Client: The target is a DUF721 domain-containing protein from Flavobacteriia. Its helical site mixes greasy leucines and aromatic rings with lysines and arginines, so a binder has to cover nonpolar surface without stranding charges away from water.

The target sequence is: MSRRPQLQSLQDALSTLTDRFKDKPAYQLALVKNAWQATLGEAATQKVHKFSMHEGVLHVHLQSDSLRHELSLQRSRLLVALNEALEGAVVLEELALH

The starting minibinder, 89 residues long, is: DNDNNVFVSLTVRAEIDGGTETLTIDVDGVEIRLTFPSPPDETITEEDLEILAKVLSRPDDASVDDFQAFINVLSKIIRLFIKSLARAQ

Modelled complex:
């Protein structure tokens, strides 16, 4: 991937800025909510009642039994996709669907 | 406290004049200015700047929603910058 020096400088500045927030639970959860939306789309995001995170476990409370069942069949693949979207900013160890 | 050696200051200023938007980002004296086409599809709004200021000035008071809005503004800035580069090509 070719990157221009000015784009790299902007990305470095923004990364340095957000590094100040990286350990804040509210920031981490915001990143995870964005990764979920990027991975599964807005419709799946709207069916989530609550996100919470504790000791590397992401808890997702879904409003749809059929979505919960479908995602449970693909839990490992979803966890990998979420961690890839997070690019190391947050590392999820486990995904719990409720 | 030990964080005085890791402070990074950020100043974000946006000017809109006749549909042309100039975004100035200053990180520890490194200034980056972006100029966008006169009628861009997206703009940096006053609401965007308020979110940036709120989160940057009082991060311990920021909610998950505040941080999500903040991240969305940063993403918008990156998208606008990429558009500026593509237009120059």
């Amino acid at each position: 991937m070719s990157r221009r020096p000015q784009l790299q400088s902007l990305q470095d500045a923004l990364s340095t800025l957000t590094d100040r927030f990286k350990d804040k639970p509210a920031y981490q959860l915001a990143l995870v909510k964005n990764a979920w939306q990027a991975t599964l789309g807005e419709a799946a995001t709207q069916k989530v009642h609550k996100f919470s995170m504790h000791e590397g476990v992401l808890h997702v409370h879904l409003q749809s039994d059929s979505l919960r069942h479908e995602l449970s069949l693909q839990r490992s693949r979803l966890l990998v996709a979420l961690n890839e979207a997070l690019e190391g900013a947050v590392v999820l160890e486990e995904l719990a669907l409720h | 406290d030990n964080d005085n050696n890791v402070f990074v200051s950020l100043t974000v200023r946006a000017e809109i004049d006749g549909g042309t938007e100039t975004l100035t980002i200053d990180v520890d004296g490194v200034e980056i200015r972006l100029t966008f086409p006169s009628p861009p599809d997206e703009t940096i709004t006053e609401e965007d700047l308020e979110i940036l200021a709120k989160v940057l000035s009082r991060p311990d008071d920021a909610s998950v929603d505040d941080f999500q809005a903040f991240i969305n503004v940063l993403s918008k800035i990156i998208r606008l910058f990429i558009k500026s580069l593509a237009r120059a090509q």

Consultant: The structures and binding effects I describe are computed predictions, not measurements. All mutations are in the binder, and each mutant is built on and compared with the best design so far.

Client: Evaluate how I32T+D60E+F67S+Q68H affects the starting binder.

Consultant: It probably underperforms by a wide margin, and no reliable bound structure emerges. Originally, Phe67 in the binder's second helix nestles against target Phe21, Ala26 and Tyr27, while binder Gln68 hydrogen-bonds to target Asn34. Serine plausibly leaves a hole, though any of the four mutations could contribute.

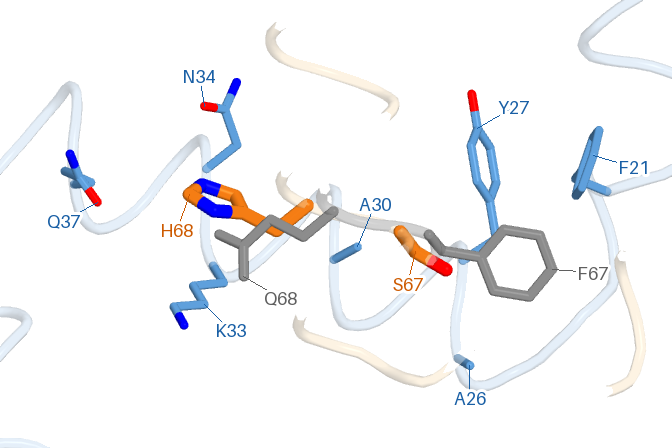
F67S and Q68H near target Phe21, Tyr27 and Asn34, with old side chains gray, new ones orange and target residues blue. These views use one predicted model apiece and draw its polar contacts as dashes; a bond that most other predictions lack is treated as absent in the text.

Client: Should L34V+I82R be avoided?

Consultant: No, it boosts predicted binding, and both mutations carry forward. Binder Ile82 only grazes target Leu7, whereas arginine rests against it, perhaps using its long hydrocarbon stem. Binder Val34, on the third strand, just reaches target Leu10. Neither earns sole credit, and the gain comes despite binder Asp65 losing its salt bridge to target Lys33.

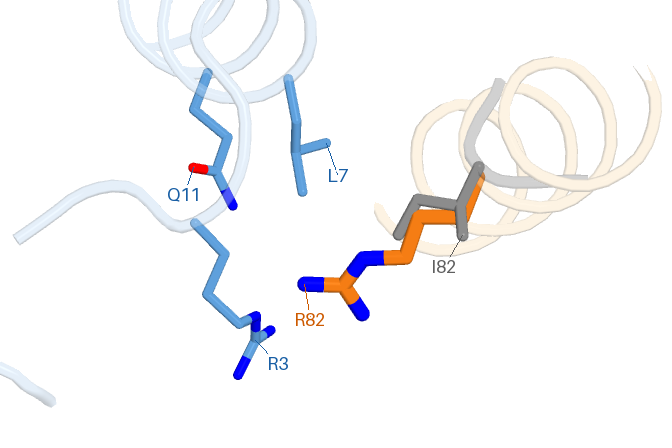
I82R near target Arg3, Leu7 and Gln11.

Client: Before I order I32T+L56I+I71R+F81Y, does it hurt binding?

Consultant: Yes, predicted binding suffers. Binder Ile71 covers target Tyr27, Ala30 and Leu31; arginine hydrogen-bonds to that tyrosine but leaves the alanine. Binder Thr32 trades target Ala13 and Leu17 for Leu10. The new hydrogen bonding may not repay the lost nonpolar cover.

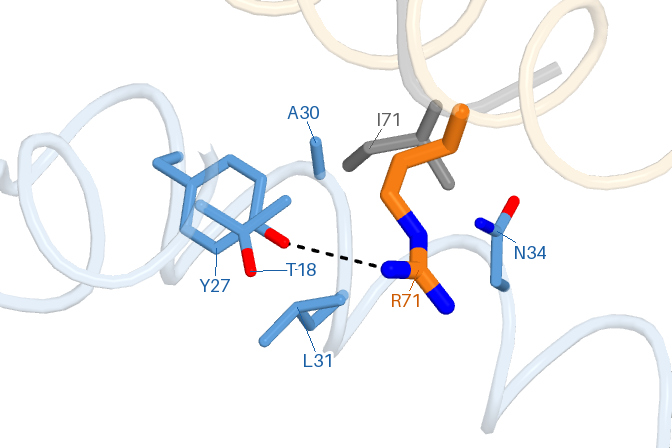
I71R near target Tyr27, Ala30 and Leu31.

Client: Could you tell me whether F67G+F81Y damages the interface?

Consultant: Yes, binding is expected to suffer badly, with no dependable placement on the target. Glycine removes the ring facing target Phe21 and Tyr27 and tends to loosen helices, making it a likelier culprit than tyrosine's added hydroxyl.

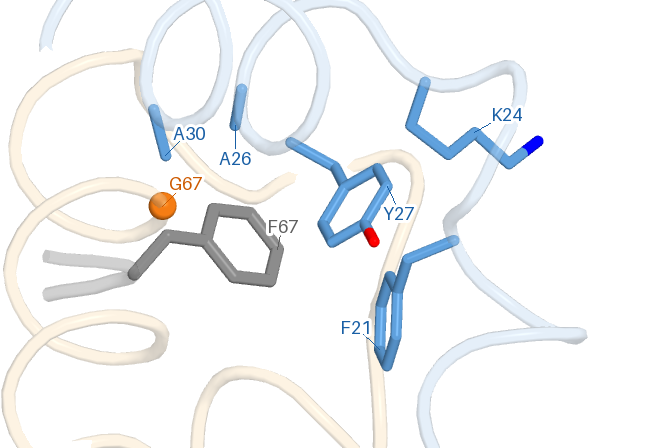
F67G near target Phe21, Ala26 and Tyr27.

Client: Assess whether L56K+F67Y damages binding.

Consultant: It does; modelled binding weakens. Binder Tyr67 keeps phenylalanine's partners, but Lys56, in the binder's first helix, loses leucine's hold on target Leu17. That suggests charge suits this greasy spot poorly, though tyrosine may carry its own cost.

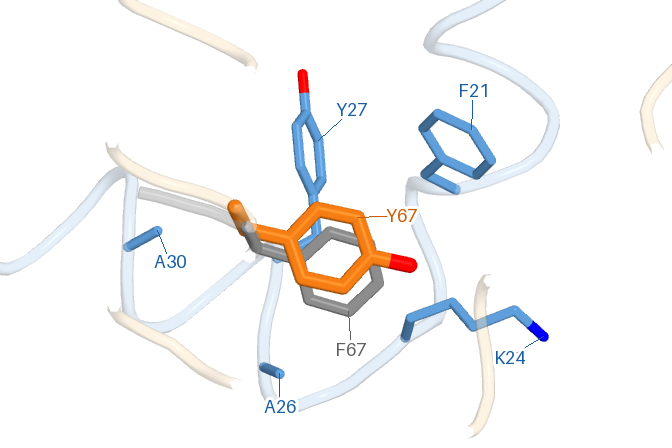
F67Y near target Phe21, Ala26 and Tyr27.

Client: Does Q68F+F81N reduce affinity?

Consultant: No, predicted affinity stays about level, and the mutant isn't adopted. Binder Phe68 replaces the hydrogen bond to target Asn34 with packing, while binder Asn81 keeps target Leu10 but releases Gln6 and Leu7. The returning salt bridge to target Lys33 may compensate.

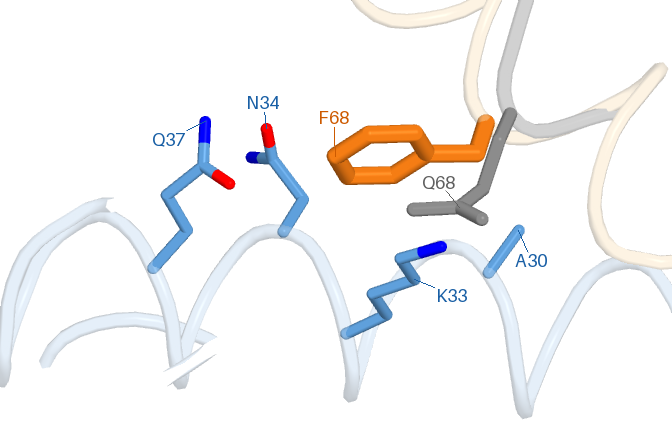
Q68F near target Ala30, Lys33 and Asn34.

Client: How does F67I+L74V+F81L+L85F compare with the best design so far?

Consultant: It probably falls far short, yielding no credible complex. All four positions on the binder's second helix remain hydrophobic, so greasiness alone seems insufficient. Branched isoleucine may fit poorly where a flat ring meets target Phe21 and Tyr27.

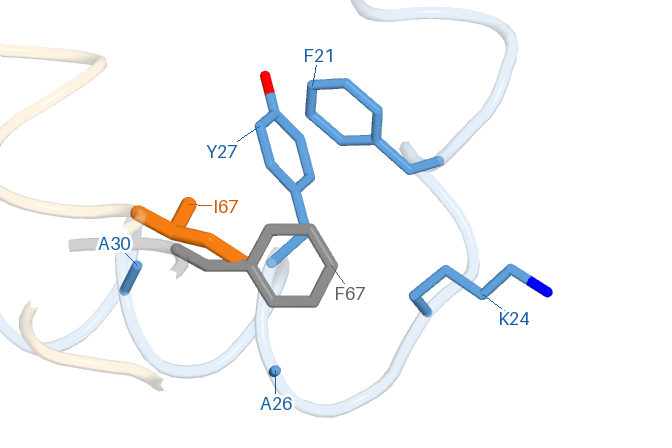
F67I near target Phe21, Ala26 and Tyr27.

Client: Should I avoid V55N+V64W?

Consultant: Yes, predicted binding drops sharply. Binder Val55 lies against target Phe21, which polar asparagine hardly reaches. Binder Trp64 extends to target Lys33 and Phe51 but gives up Ala30, so extra reach may come at the expense of fit.

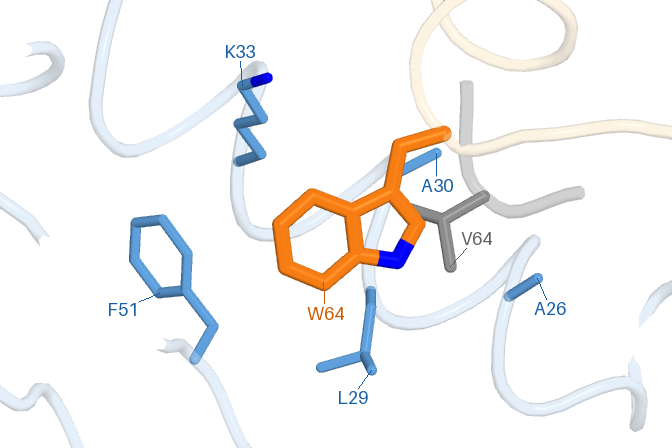
V64W near target Ala26, Leu29, Ala30, Lys33 and Phe51.

Client: Before D65E+I78E+F81Y+R82G goes on the order sheet, does it hurt binding?

Consultant: Yes, computed binding suffers greatly. Binder Glu78 puts a carboxylate against target Leu14, where isoleucine offers hydrocarbon, and binder positions 81 and 82 both release target Leu7. These changes probably outweigh binder Glu65's salt bridge with target Lys33.

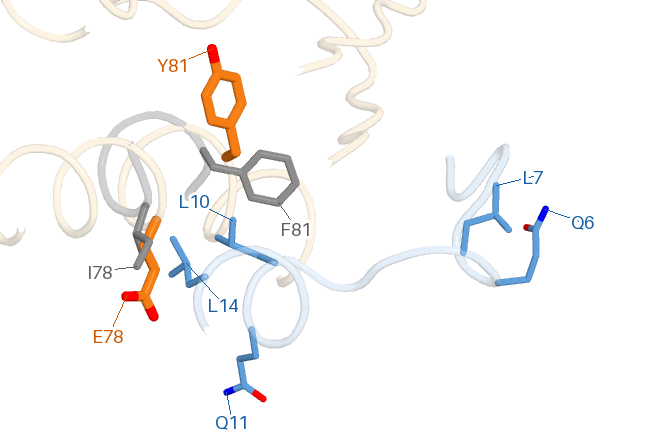
I78E and F81Y near target Leu7, Leu10 and Leu14.

Client: Can you tell me whether I25V+L56D+P59Y+V64E damages the interface?

Consultant: Yes, a large loss of binding is predicted. Binder positions 25 and 56 let go of target Leu17, and replacing the binder's loop proline removes a contact with target Phe21. Binder Glu64 also leaves target Ala30. Nonpolar packing erodes in several places, so blame can't be apportioned.

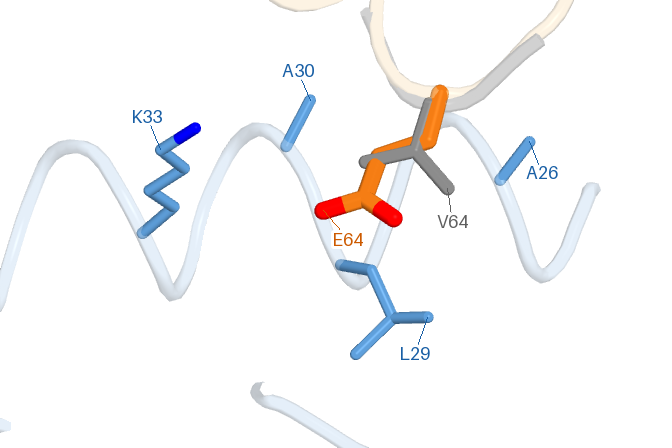
V64E near target Ala26, Leu29 and Ala30.

Client: Assess whether V30I+V55L+V64I+L74E harms binding.

Consultant: It does; predicted binding falls steeply. Binder Ile64 retains valine's partners, but binder Leu55 slips away from target Phe21. Binder Glu74 presses on target Leu14, which the original leucine only brushes, and burying that charge is plausibly costly.

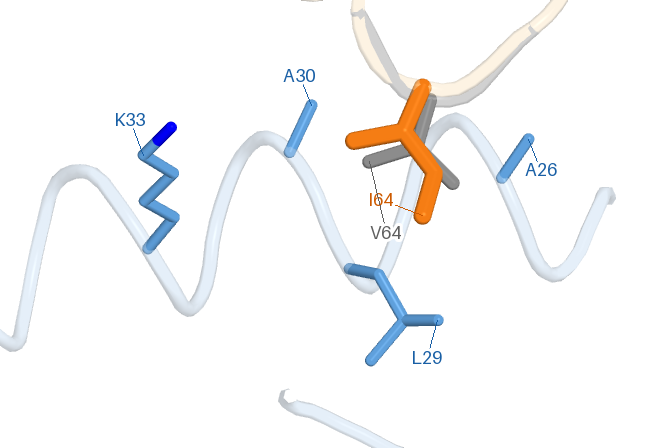
V64I near target Ala26, Leu29 and Ala30.

Client: Does V55T+L56H+N72H+L85Q lower affinity?

Consultant: Yes, it lowers predicted affinity. Binder Thr55 and His56 still meet target Phe21 and Leu17 respectively, and a backbone hydrogen bond to target Arg20 appears. However, more polar side chains may cover that patch less well, and binder Gln68 loses its hydrogen bond to target Asn34.

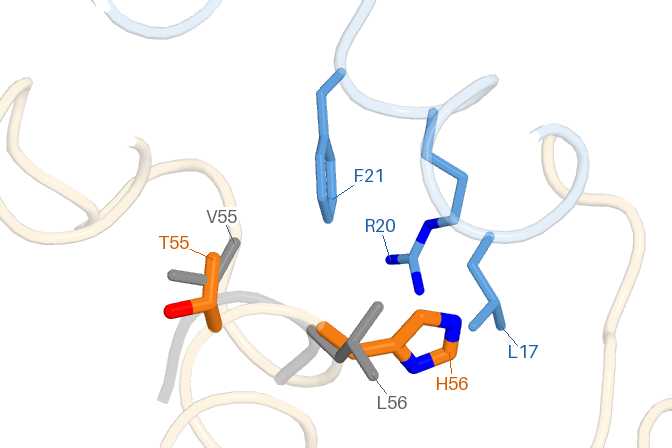
L56H and V55T near target Leu17, Arg20 and Phe21.

Client: Evaluate F67G+I77M against the best design so far.

Consultant: It probably does much worse, and its bound position is uncertain. Binder Ile77 only skims target Leu10, so suspicion again falls on removing the ring of binder Phe67, although glycine is never tested alone.

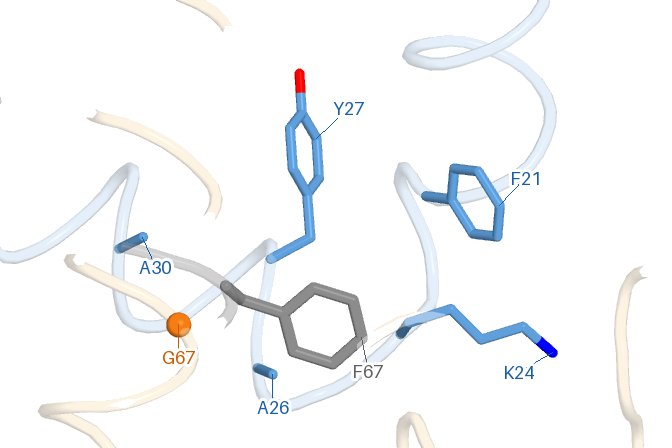
F67G near target Phe21, Lys24 and Tyr27.

Client: Should D3T+N4A+V12Q+E47A be avoided?

Consultant: No, it improves predicted binding, and all four carry forward. Direct contacts explain little: of these, only binder Ala4 even brushes the target, at Arg20. Elsewhere, binder Asn2 and Leu56 gain backbone hydrogen bonds to that arginine, and binder Val64 reaches target Lys33, suggesting an indirect effect.

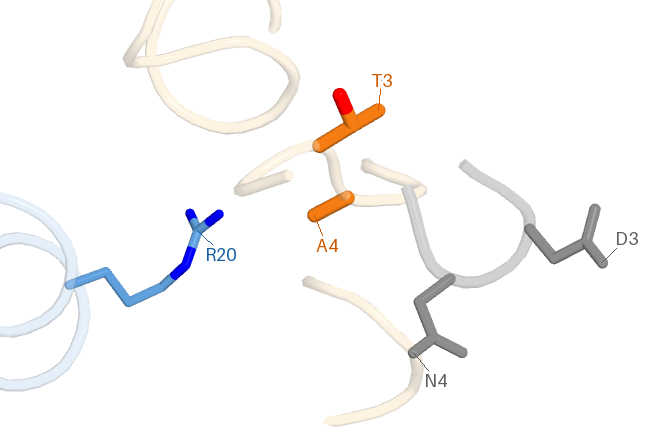
N4A and D3T near target Arg20, with the old binder overlaid on the new pose.

Client: Before I order T3D+A4N+V34L+A47E, does it hurt binding?

Consultant: Yes, these reversions are predicted to weaken it. Binder Leu34 touches target Leu10 just as valine does. Target Arg20 gains a hydrogen bond with binder Asn4 and a salt bridge with binder Asp28, but loses the backbone hydrogen bonds, which may be worth more.

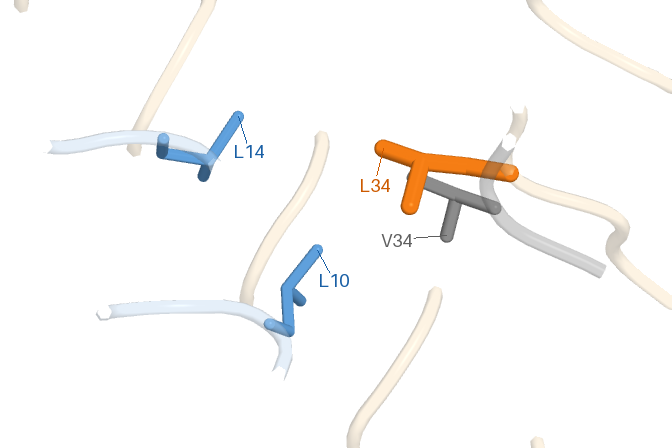
V34L near target Leu10 and Leu14.

Client: Would you tell me whether I16A+F81Y damages the interface?

Consultant: No, binding is expected to hold about steady, so the best design so far stays. Binder Tyr81 keeps phenylalanine's contacts with target Gln6, Leu7 and Leu10, and binder position 16 has no lasting contact either way. The hydroxyl appears tolerated.

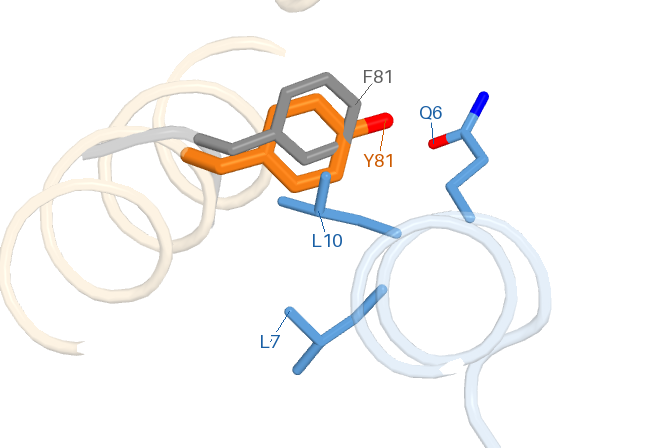
F81Y near target Gln6, Leu7 and Leu10.

Client: Assess whether F67R+L85I damages binding.

Consultant: It does; predicted binding is far poorer, without a trustworthy bound arrangement. Arginine brings a flexible, charged chain to the ring's place beside target Phe21 and Tyr27, a likely mismatch. Replacing binder Leu85 might also disturb packing against target Arg4 and Gln6.

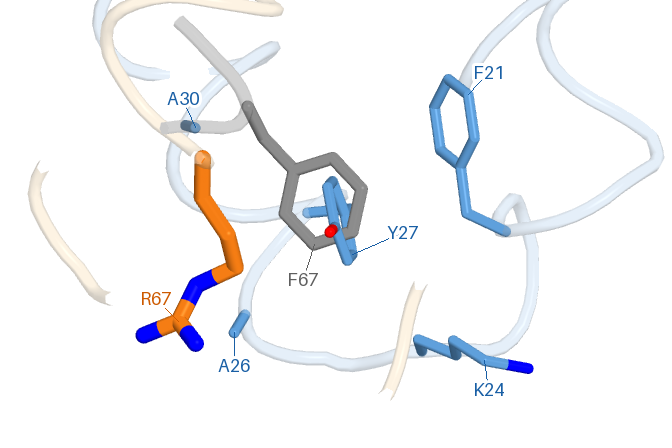
F67R near target Phe21, Ala26 and Tyr27.

Client: Does N2M+D60K+F67M+I77N reduce affinity?

Consultant: Yes, expected affinity drops heavily, and no convincing complex forms. Binder Asp60 normally pairs with target Lys24, which lysine would tend to repel. Methionine at binder position 67 is greasy but lacks a flat face. Either could matter, as could the other mutations.

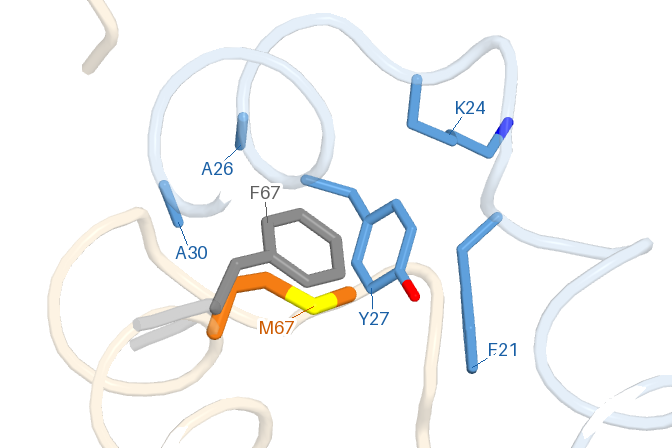
F67M near target Phe21, Lys24 and Tyr27.

Client: Which design is best overall?

Consultant: The one carrying D3T+N4A+V12Q+L34V+E47A+I82R, which is predicted to bind far better than the start, with a confidently modelled interface.

Its sequence is: DNTANVFVSLTQRAEIDGGTETLTIDVDGVEIRVTFPSPPDETITEADLEILAKVLSRPDDASVDDFQAFINVLSKIIRLFRKSLARAQ

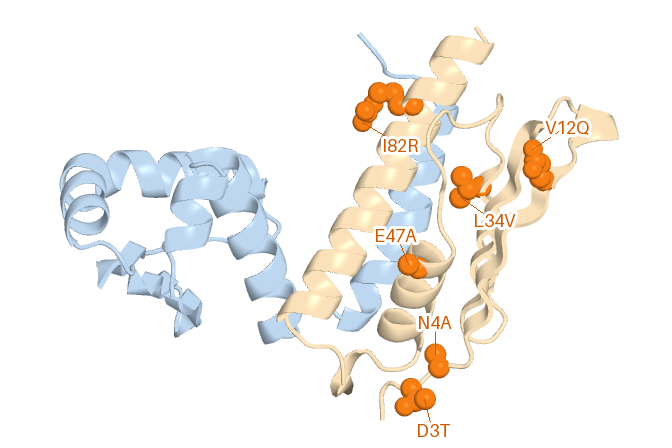
The final complex, with the target pale blue, the binder pale orange and side chains differing from the start as orange spheres.

Client: What does this target want from a binder?

Consultant: The predictions favor an aromatic ring at binder position 67, against target Phe21, Ala26 and Tyr27. Phenylalanine is safest. Among its replacements, always tested alongside other mutations, only tyrosine retains a reliable complex.

They also favor well-fitted nonpolar cover: binder Val55, Pro59 and Phe70 on target Phe21; binder Ile25, Ile32 and Leu56 on target Leu17; binder Val64 and Ile71 around target Ala30; and binder Ile78 on target Leu14. Near target Leu7 and Leu10, they prefer binder Val34 and Arg82 together, with phenylalanine or tyrosine at 81.

Around that core, the favored design pairs binder Asp60 with target Lys24 and binder Gln68 with target Asn34, and makes backbone hydrogen bonds with target Arg20, though the glutamine seems replaceable. The predictions argue against losing the ring at binder position 67, placing charge at 56, 64, 71, 74 or 78, or trading nonpolar packing for an extra polar contact, bearing in mind that these lessons come from combined mutations.